# Shaping a minibinder for a STAS-like domain-containing protein

The target, a STAS-like domain-containing protein from Cyanophyceae: MKFFNSFSVLGDDIVKIVVTEVVGGNLCICCGDGQKVYDRISAAFQAGKKAIVSFLGVKETVPAFMDTAIAQLYEHFTEEEIEAKLSAIDIDADGIDDIKNAVYWKKEYLKDPQRFREAARKSLGDEDE

The starting binder: SLSDKDLEELVYEIALLLQYLARRNGEDPIEAFRRYLKENGYSDEEIEMMVKFGKVFLDIFFR

Predicted starting complex, target first:
């Protein structure tokens, strides 16, 4: 994932998104908070702009937040576009791992959703219950 | 009644949570999942059903 690096070219229209300002606090603990961040990233991309997302001051995130805020982009934009337009800054190693995990599983889900469905069916139909 | 889409999303959410929990403390992800569910008020019966989903997920994706 290349979007943890700073943009190498300046002078383009760039939207800075400060996560704590968007969610109204330092805890990013629900999918609703993630949707607020996603909406701003998505709007910037649709306007032909790049987005810098700052995690400065964020104390805690949960999987649902990163899935909704970041991984959801892969449902609507190509990986090439996301890597060209998105930059995440002021993020620690745990936050980076949270994003990587969410993006990995989103890609696996989009690649083969039937595999997840088969897992669920097997769980429900297990005769050893 | 759950749709196929709902079931896909359920397993996807379990996968996210299992990896998150396993990463945090290096313990068996199934045991971390049990503890998480108990702390969030699930009954023993509900916990064992969701653990069964988690075990099947691990078998399929980590064969």
């Amino acid at each position: 994932m290349k979007f943890f690096n700073s943009f190498s070219v300046l002078g383009d229209d760039i939207v800075k998104i400060v996560v704590t300002e968007v969610v109204g606090g330092n805890l990013c603990i629900c999918c609703g908070d993630g949707q607020k961040v996603y909406d701003r990233i998505s709007a910037a991309f649709q306007a032909g702009k790049k987005a810098i997302v700052s995690f400065l001051g964020v104390k805690e995130t949960v999987p649902a937040f990163m899935d909704t805020a970041i991984a959801q982009l892969y449902e609507h934009f190509t990986e090439e576009e996301i890597e060209a337009k998105l930059s995440a800054i002021d993020i620690d190693a745990d936050g980076i791992d949270d994003i990587k995990n969410a993006v990995y599983w989103k890609k696996e889900y989009l690649k083969d959703p039937q595999r997840f469905r088969e897992a669920a069916r097997k769980s429900l139909g297990d005769e050893d219950e | 009644s759950l749709s196929d889409k709902d079931l896909e999303e359920l397993v996807y959410e379990i996968a996210l949570l299992l990896q998150y929990l396993a990463r945090r403390n290096g313990e068996d992800p199934i045991e971390a999942f049990r503890r998480y569910l108990k702390e969030n008020g699930y009954s023993d019966e509900e916990i064992e059903m969701m653990v069964k989903f988690g075990k099947v997920f691990l078998d399929i994706f980590f064969r």

Every structure here is a computed model, and every verdict on binding is a prediction drawn from it, not a measurement.

## Trial 1: E8L and F57R

Problem: What happens with leucine in the binder's first helix and arginine in its third?

Solution: The pair underperforms in silico. Neither the starting design nor this variant settles into a reliable pose, so contacts cannot explain the difference. The start remains the running best.

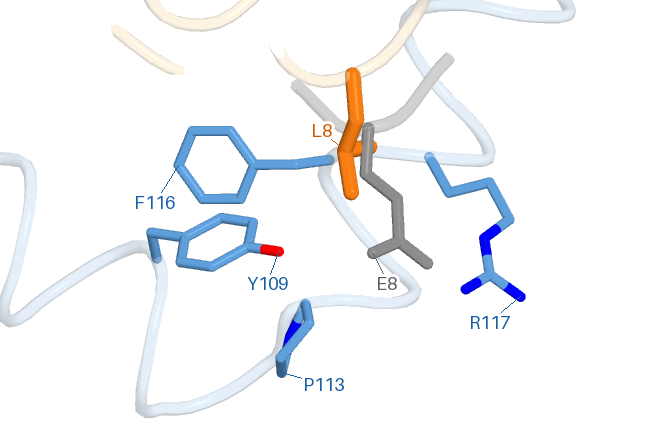
E8L near target Y109, F116 and R117, with the old side chain gray, the new one orange and target residues blue. Each close-up shows one of several predicted models, with close polar atoms joined by dashes; the discussion ignores those that don't recur across predictions.

## Trial 2: E8I, V11L, L16M and V56D

Problem: How do three hydrophobic substitutions in binder helix 1 fare alongside an aspartate in helix 3?

Solution: Predicted affinity is lower. The binder's placement is still uncertain, leaving no dependable contacts to interpret, and the changes are dropped.

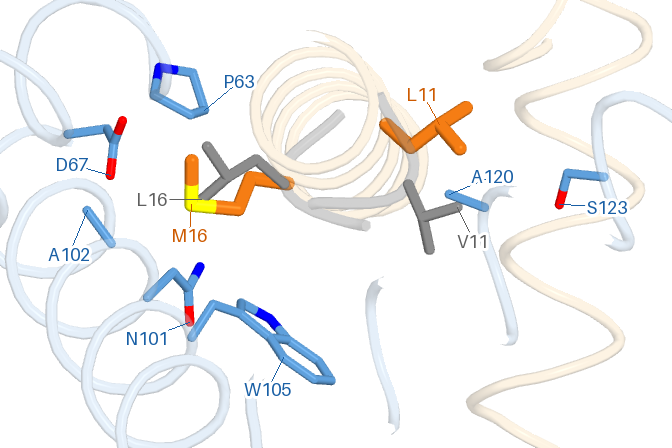
L16M and V11L near target P63, D67, W105 and A120.

## Trial 3: Q19G

Problem: What follows from removing a side chain in binder helix 1?

Solution: The change outperforms the start in silico by a wide margin. A credible pose appears, with G19 just grazing target N101 and W105. Glycine usually costs helix stability, but here it probably clears room that glutamine obstructed. This becomes the running best.

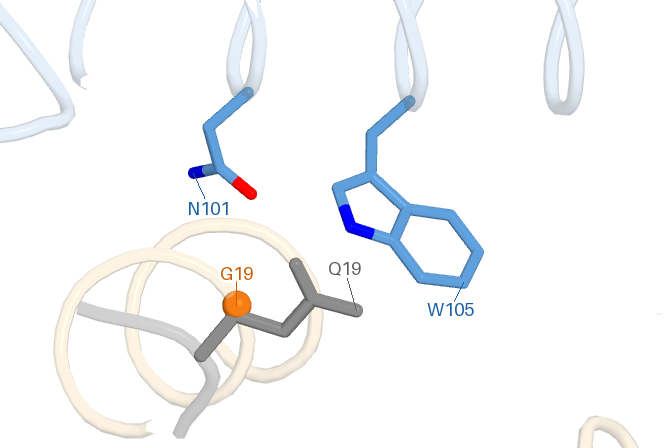
Q19G beside target N101 and W105.

## Trial 4: E8Q and F53L

Problem: What if binder helix 1 loses a charge and helix 3 an aromatic ring?

Solution: The combination is predicted to be deleterious and is discarded. Q8 keeps the hydrogen bond to target Y109 and trades the salt bridge with target R117 for a hydrogen bond. L53 loses target L124, while binder V11 and I60 slip from target A119 and E118, respectively.

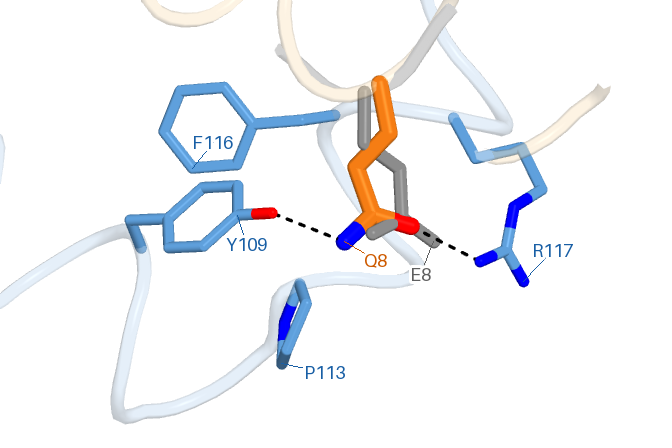
E8Q among target Y109, P113, F116 and R117.

## Trial 5: F53L

Problem: What does the helix 3 leucine do alone?

Solution: It underperforms the running best in silico and is not kept. Binder F53 lies against target A120, S123 and L124, whereas leucine reaches only S123. The same V11 and I60 contacts disappear, suggesting that the ring helps seat its neighbors in this design.

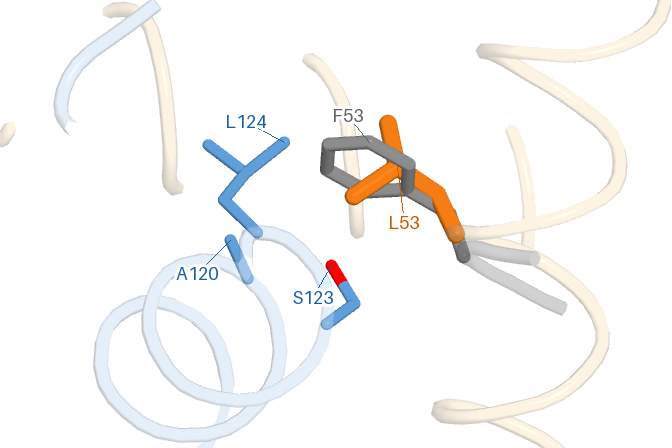
F53L facing target A120, S123 and L124.

## Trial 6: D4E

Problem: Does a longer acid near the binder's N-terminus matter?

Solution: The change is predicted to be about neutral, so D4 stays. Either acid rests against target R117 and forms a salt bridge with target R121, apparently making the extra reach unnecessary.

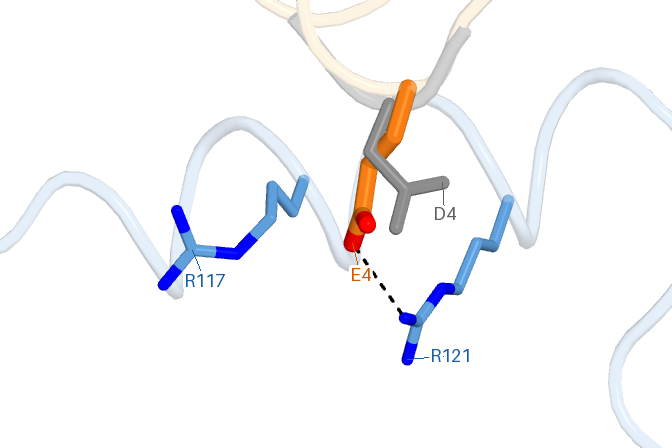
D4E beside target R117 and R121.

## Trial 7: L7K

Problem: How does lysine compare with leucine early in binder helix 1?

Solution: Predicted affinity falls, and leucine stays. Binder L7 touches target A120 and L124, but lysine keeps only L124, and helix 3 loses contacts too. A charged side chain likely suits this nonpolar patch poorly.

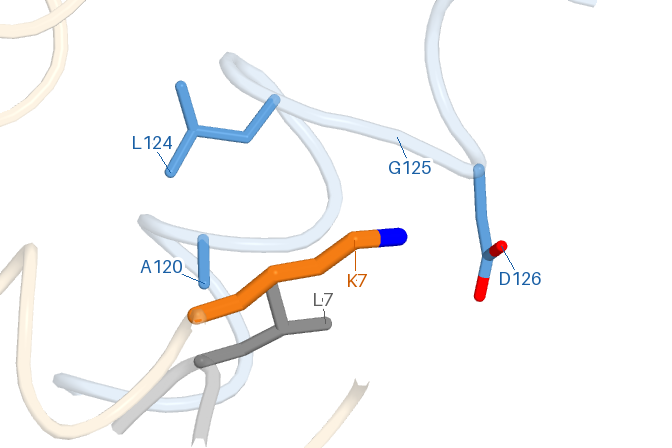
L7K near target A120, L124 and D126.

## Trial 8: Y12F

Problem: What is the effect of removing a hydroxyl from binder helix 1?

Solution: The variant underperforms in silico and is set aside. Phenylalanine preserves the packing against target D67, W105, K106, Y109 and F116, but loses the hydrogen bonds to D67 and the K106 backbone. The hydroxyl appears to matter, even though binder R23 gains a salt bridge with target D98.

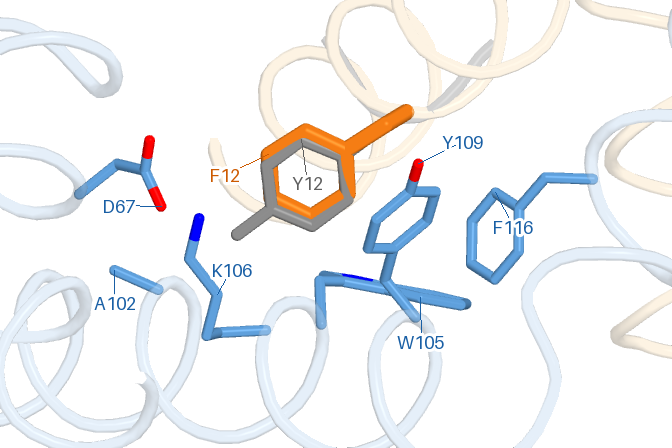
Y12F among target D67, W105, K106, Y109 and F116.

## Trial 9: E8Q and I60V

Problem: How does glutamine in binder helix 1 fare with a smaller branched residue in helix 3?

Solution: The pair is predicted to be beneficial and joins the running best. Q8 hydrogen-bonds to target Y109 and R117 and adds packing on F116. V60 keeps the backbone hydrogen bond to target R115 and the contact with A119, but leaves E118. Neither change is tried alone, so the credit cannot be divided.

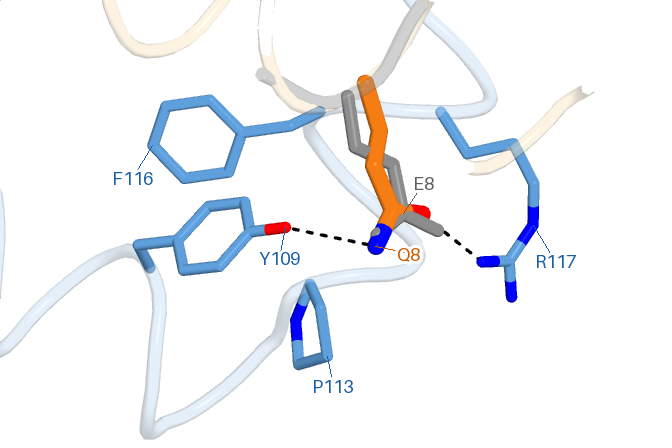
E8Q beside target Y109, F116 and R117.

## Trial 10: L7G, E9L, Y12R and Y20V

Problem: What comes of these four changes along binder helix 1?

Solution: Predicted affinity is far lower, and all are dropped. The model no longer places the binder reliably. Binder L7 had covered target L124, Y12 had bonded to target D67, and Y20 had rested on target P63 and D98. Removing these supports together plausibly explains the collapse.

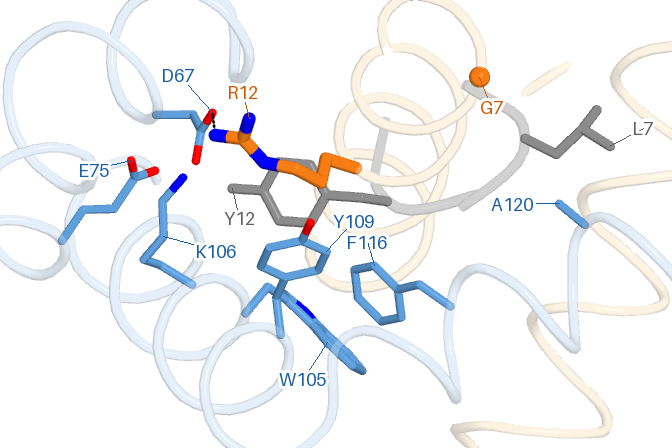
Y12R and L7G near target D67, W105, Y109 and A120.

## Trial 11: L16I and K52R

Problem: Do conservative swaps in binder helices 1 and 3 make a difference?

Solution: Together they are predicted to be deleterious and are not retained. I16 exchanges contact with target A102 for W105. R52 only skims target S123, losing lysine's hydrogen bond to that backbone, which may account for the decline.

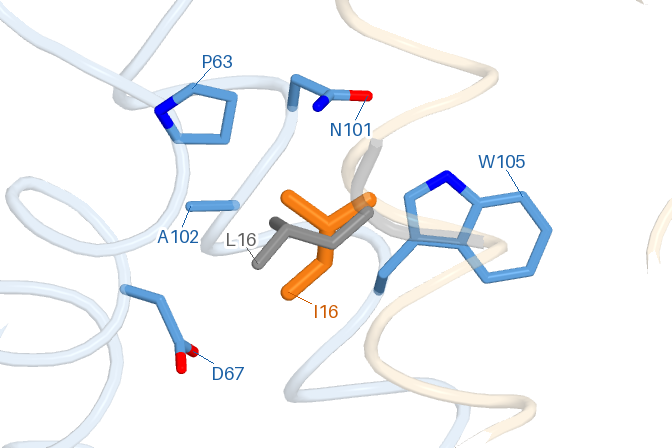
L16I among target P63, D67, N101, A102 and W105.

## Trial 12: D4E, K52R, F53L and V56A

Problem: What happens when three earlier changes accompany an alanine in binder helix 3?

Solution: The set outperforms the running best in silico and replaces it. E4 keeps its salt bridge, R52 now bonds to the target S123 backbone, and L53 again touches only S123. A56 still meets target A119, K122 and S123. New contacts link binder R23 to target D97, binder D59 to target K122 and binder V60 to target E118.

Smaller side chains may let helix 3 settle differently, although no single change can claim the gain. F53L, costly alone in trial 5, is tolerated in this company.

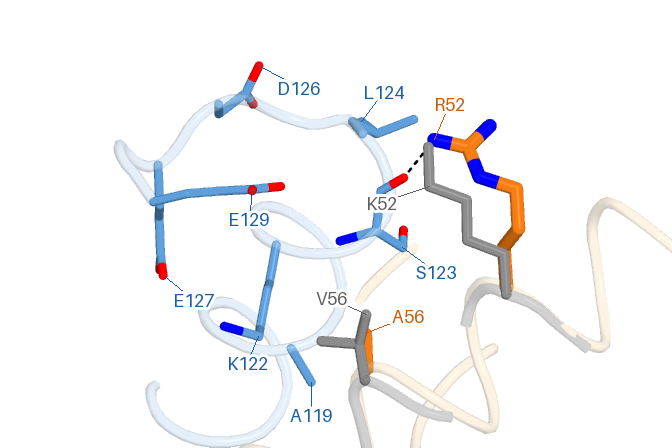
V56A and K52R near target A119, K122 and S123.

## Trial 13: V11I and Y12F

Problem: What if binder helix 1 gains a methyl group and loses the neighboring hydroxyl?

Solution: Predicted affinity is lower, so neither change is kept. I11 touches target F116 and A120 just as valine does. F12 again lacks the hydrogen bond to target D67, the likelier cause given trial 8.

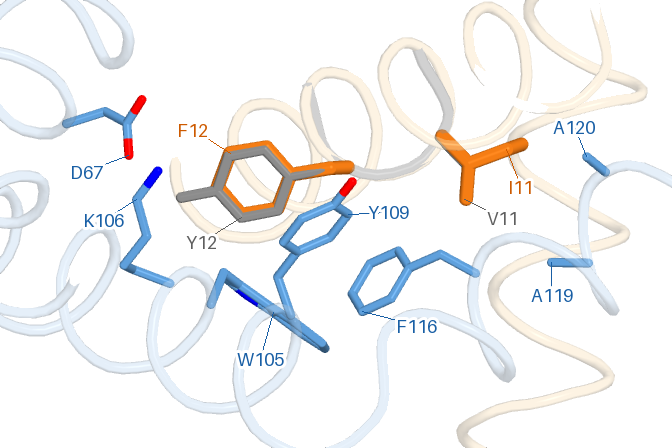
Y12F and V11I near target D67, W105, F116 and A120.

## Trial 14: K5D and K38R

Problem: How does a charge reversal in binder helix 1 fare with a basic swap in helix 2?

Solution: The pair outperforms in silico and becomes the running best. Binder K5 hardly meets target R117, whereas D5 forms a salt bridge with it, as E4 now does too. Binder position 38 has no lasting target contact either way. Charge pairing is the probable explanation, though K5D is not isolated.

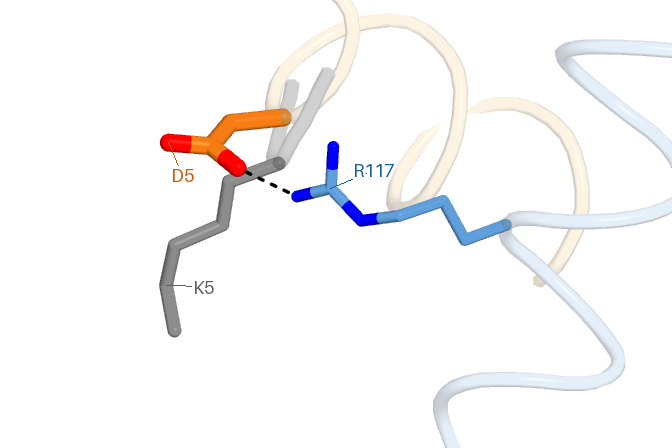
K5D beside target R117.

## Trial 15: L16I

Problem: What does this helix 1 isoleucine do by itself?

Solution: It is predicted to be roughly neutral, and leucine stays. I16 gives up target A102 for P63 and W105, keeping the D67 contact and the backbone hydrogen bond to N101. The two hydrophobic shapes seem to serve similarly.

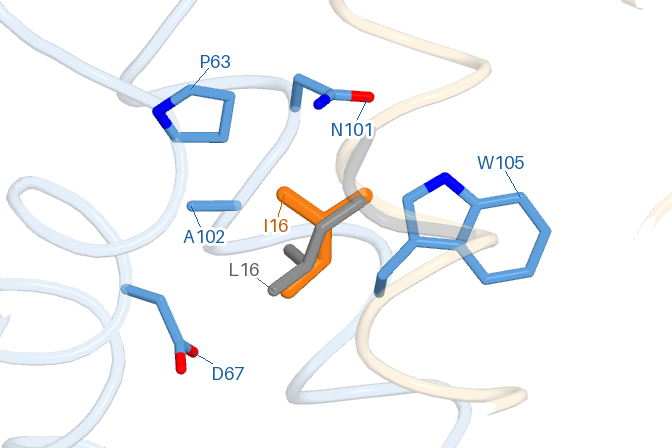
L16I facing target P63, D67, A102 and W105.

## Trial 16: Q8R and A15M

Problem: What do two longer side chains in binder helix 1 bring?

Solution: The variant severely underperforms in silico and is discarded. No trustworthy pose remains. Binder Q8 had bonded to target Y109 and R117, and binder A15 had sat against target W105. Arginine may repel R117, and methionine may crowd W105.

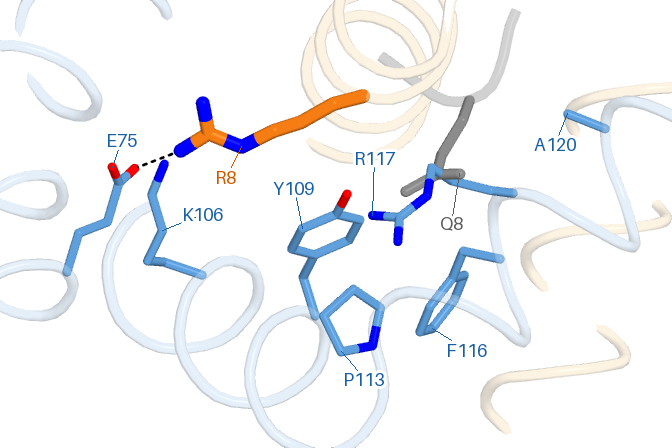
Q8R near target Y109, F116 and R117.

## Trial 17: L7K

Problem: How does lysine at binder position 7 fare in the current design?

Solution: Once more it is predicted to be deleterious, so L7 remains. Both residues touch target L124, and contacts alone do not explain the loss. Leucine is presumably the better nonpolar partner.

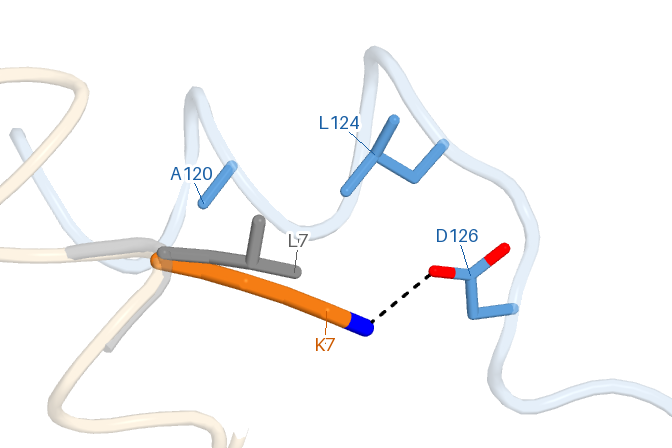
L7K beside target A120, L124 and D126.

## Trial 18: A15V and F61A

Problem: What if binder helix 1 gains bulk while helix 3 sheds a ring?

Solution: Predicted affinity drops sharply, and the running best stands. The pose becomes uncertain. Binder A15 and F61 had both met target W105, with F61 also covering R115 and F116. Crowding by valine, loss of the ring, or both could be responsible.

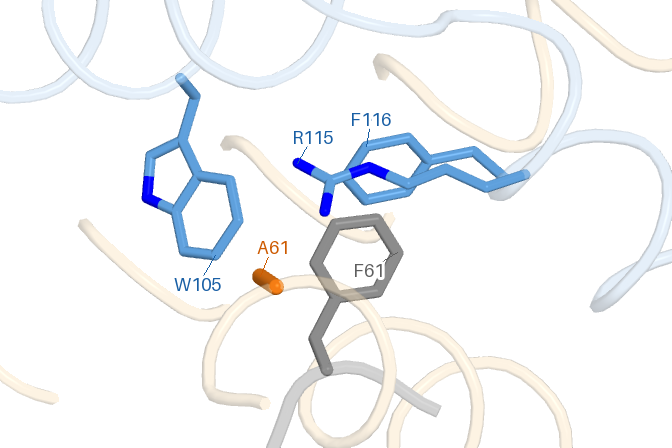
F61A near target W105, R115 and F116.

## Trial 19: D44E

Problem: Does lengthening an acid in binder helix 3 have an effect?

Solution: Predicted affinity is essentially unchanged, and D44 stays. Neither acid makes sustained contact with the target, which fits the result.

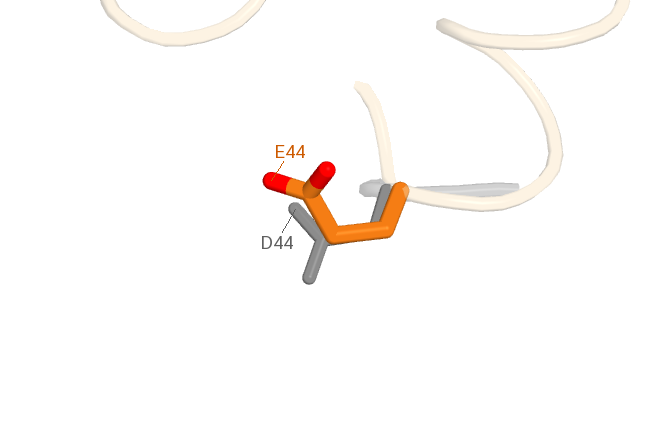
D44E, with no target residue close enough to be drawn.

## The overall best design

The design from trial 14 is the overall best, far outperforming the start in silico with a confidently modeled interface. It carries D4E, K5D, E8Q, Q19G, K38R, K52R, F53L, V56A and I60V.

Its sequence: SLSEDDLQELVYEIALLLGYLARRNGEDPIEAFRRYLRENGYSDEEIEMMVRLGKAFLDVFFR

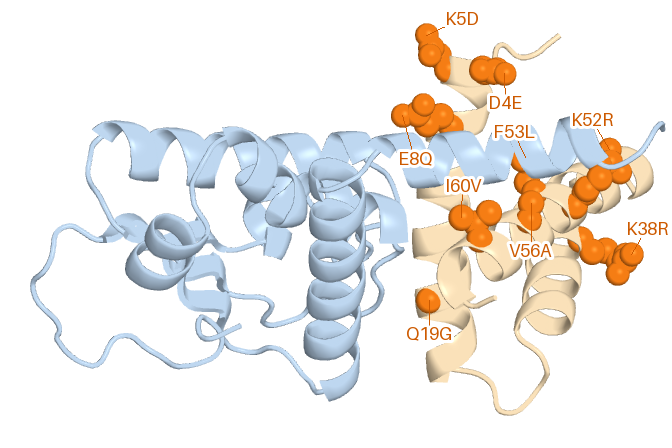
The final complex, with the target pale blue, the binder pale orange and side chains that differ from the start as orange spheres.

## What this target wants from a binder

The predictions favor close packing around target W105 and F116, using binder helices 1 and 3. Binder G19 appears to provide clearance and A15 sits against W105, joined by the rings of F57, F61 and F62. Binder Y12 packs into this region too, with a hydroxyl for target D67.

Nonpolar side chains suit binder positions 7, 11 and 16, with leucine or isoleucine acceptable at 16. Binder Y20 covers target P63, Q8 bonds to target Y109 and R117, and compact A56 and V60 lie against target A119.

Complementary charges flank this core. Binder E4 and D5 pair with the target's R117 and R121 patch, binder D59 with target K122, and binder R23 and R24 with the target's acidic D94, D97 and D98 patch.

The models argue against restoring glutamine at binder position 19, placing lysine at 7 or removing the Y12 hydroxyl. Enlarging A15, placing arginine at 8 and stripping the F61 ring also look risky, though each is tried only alongside another change.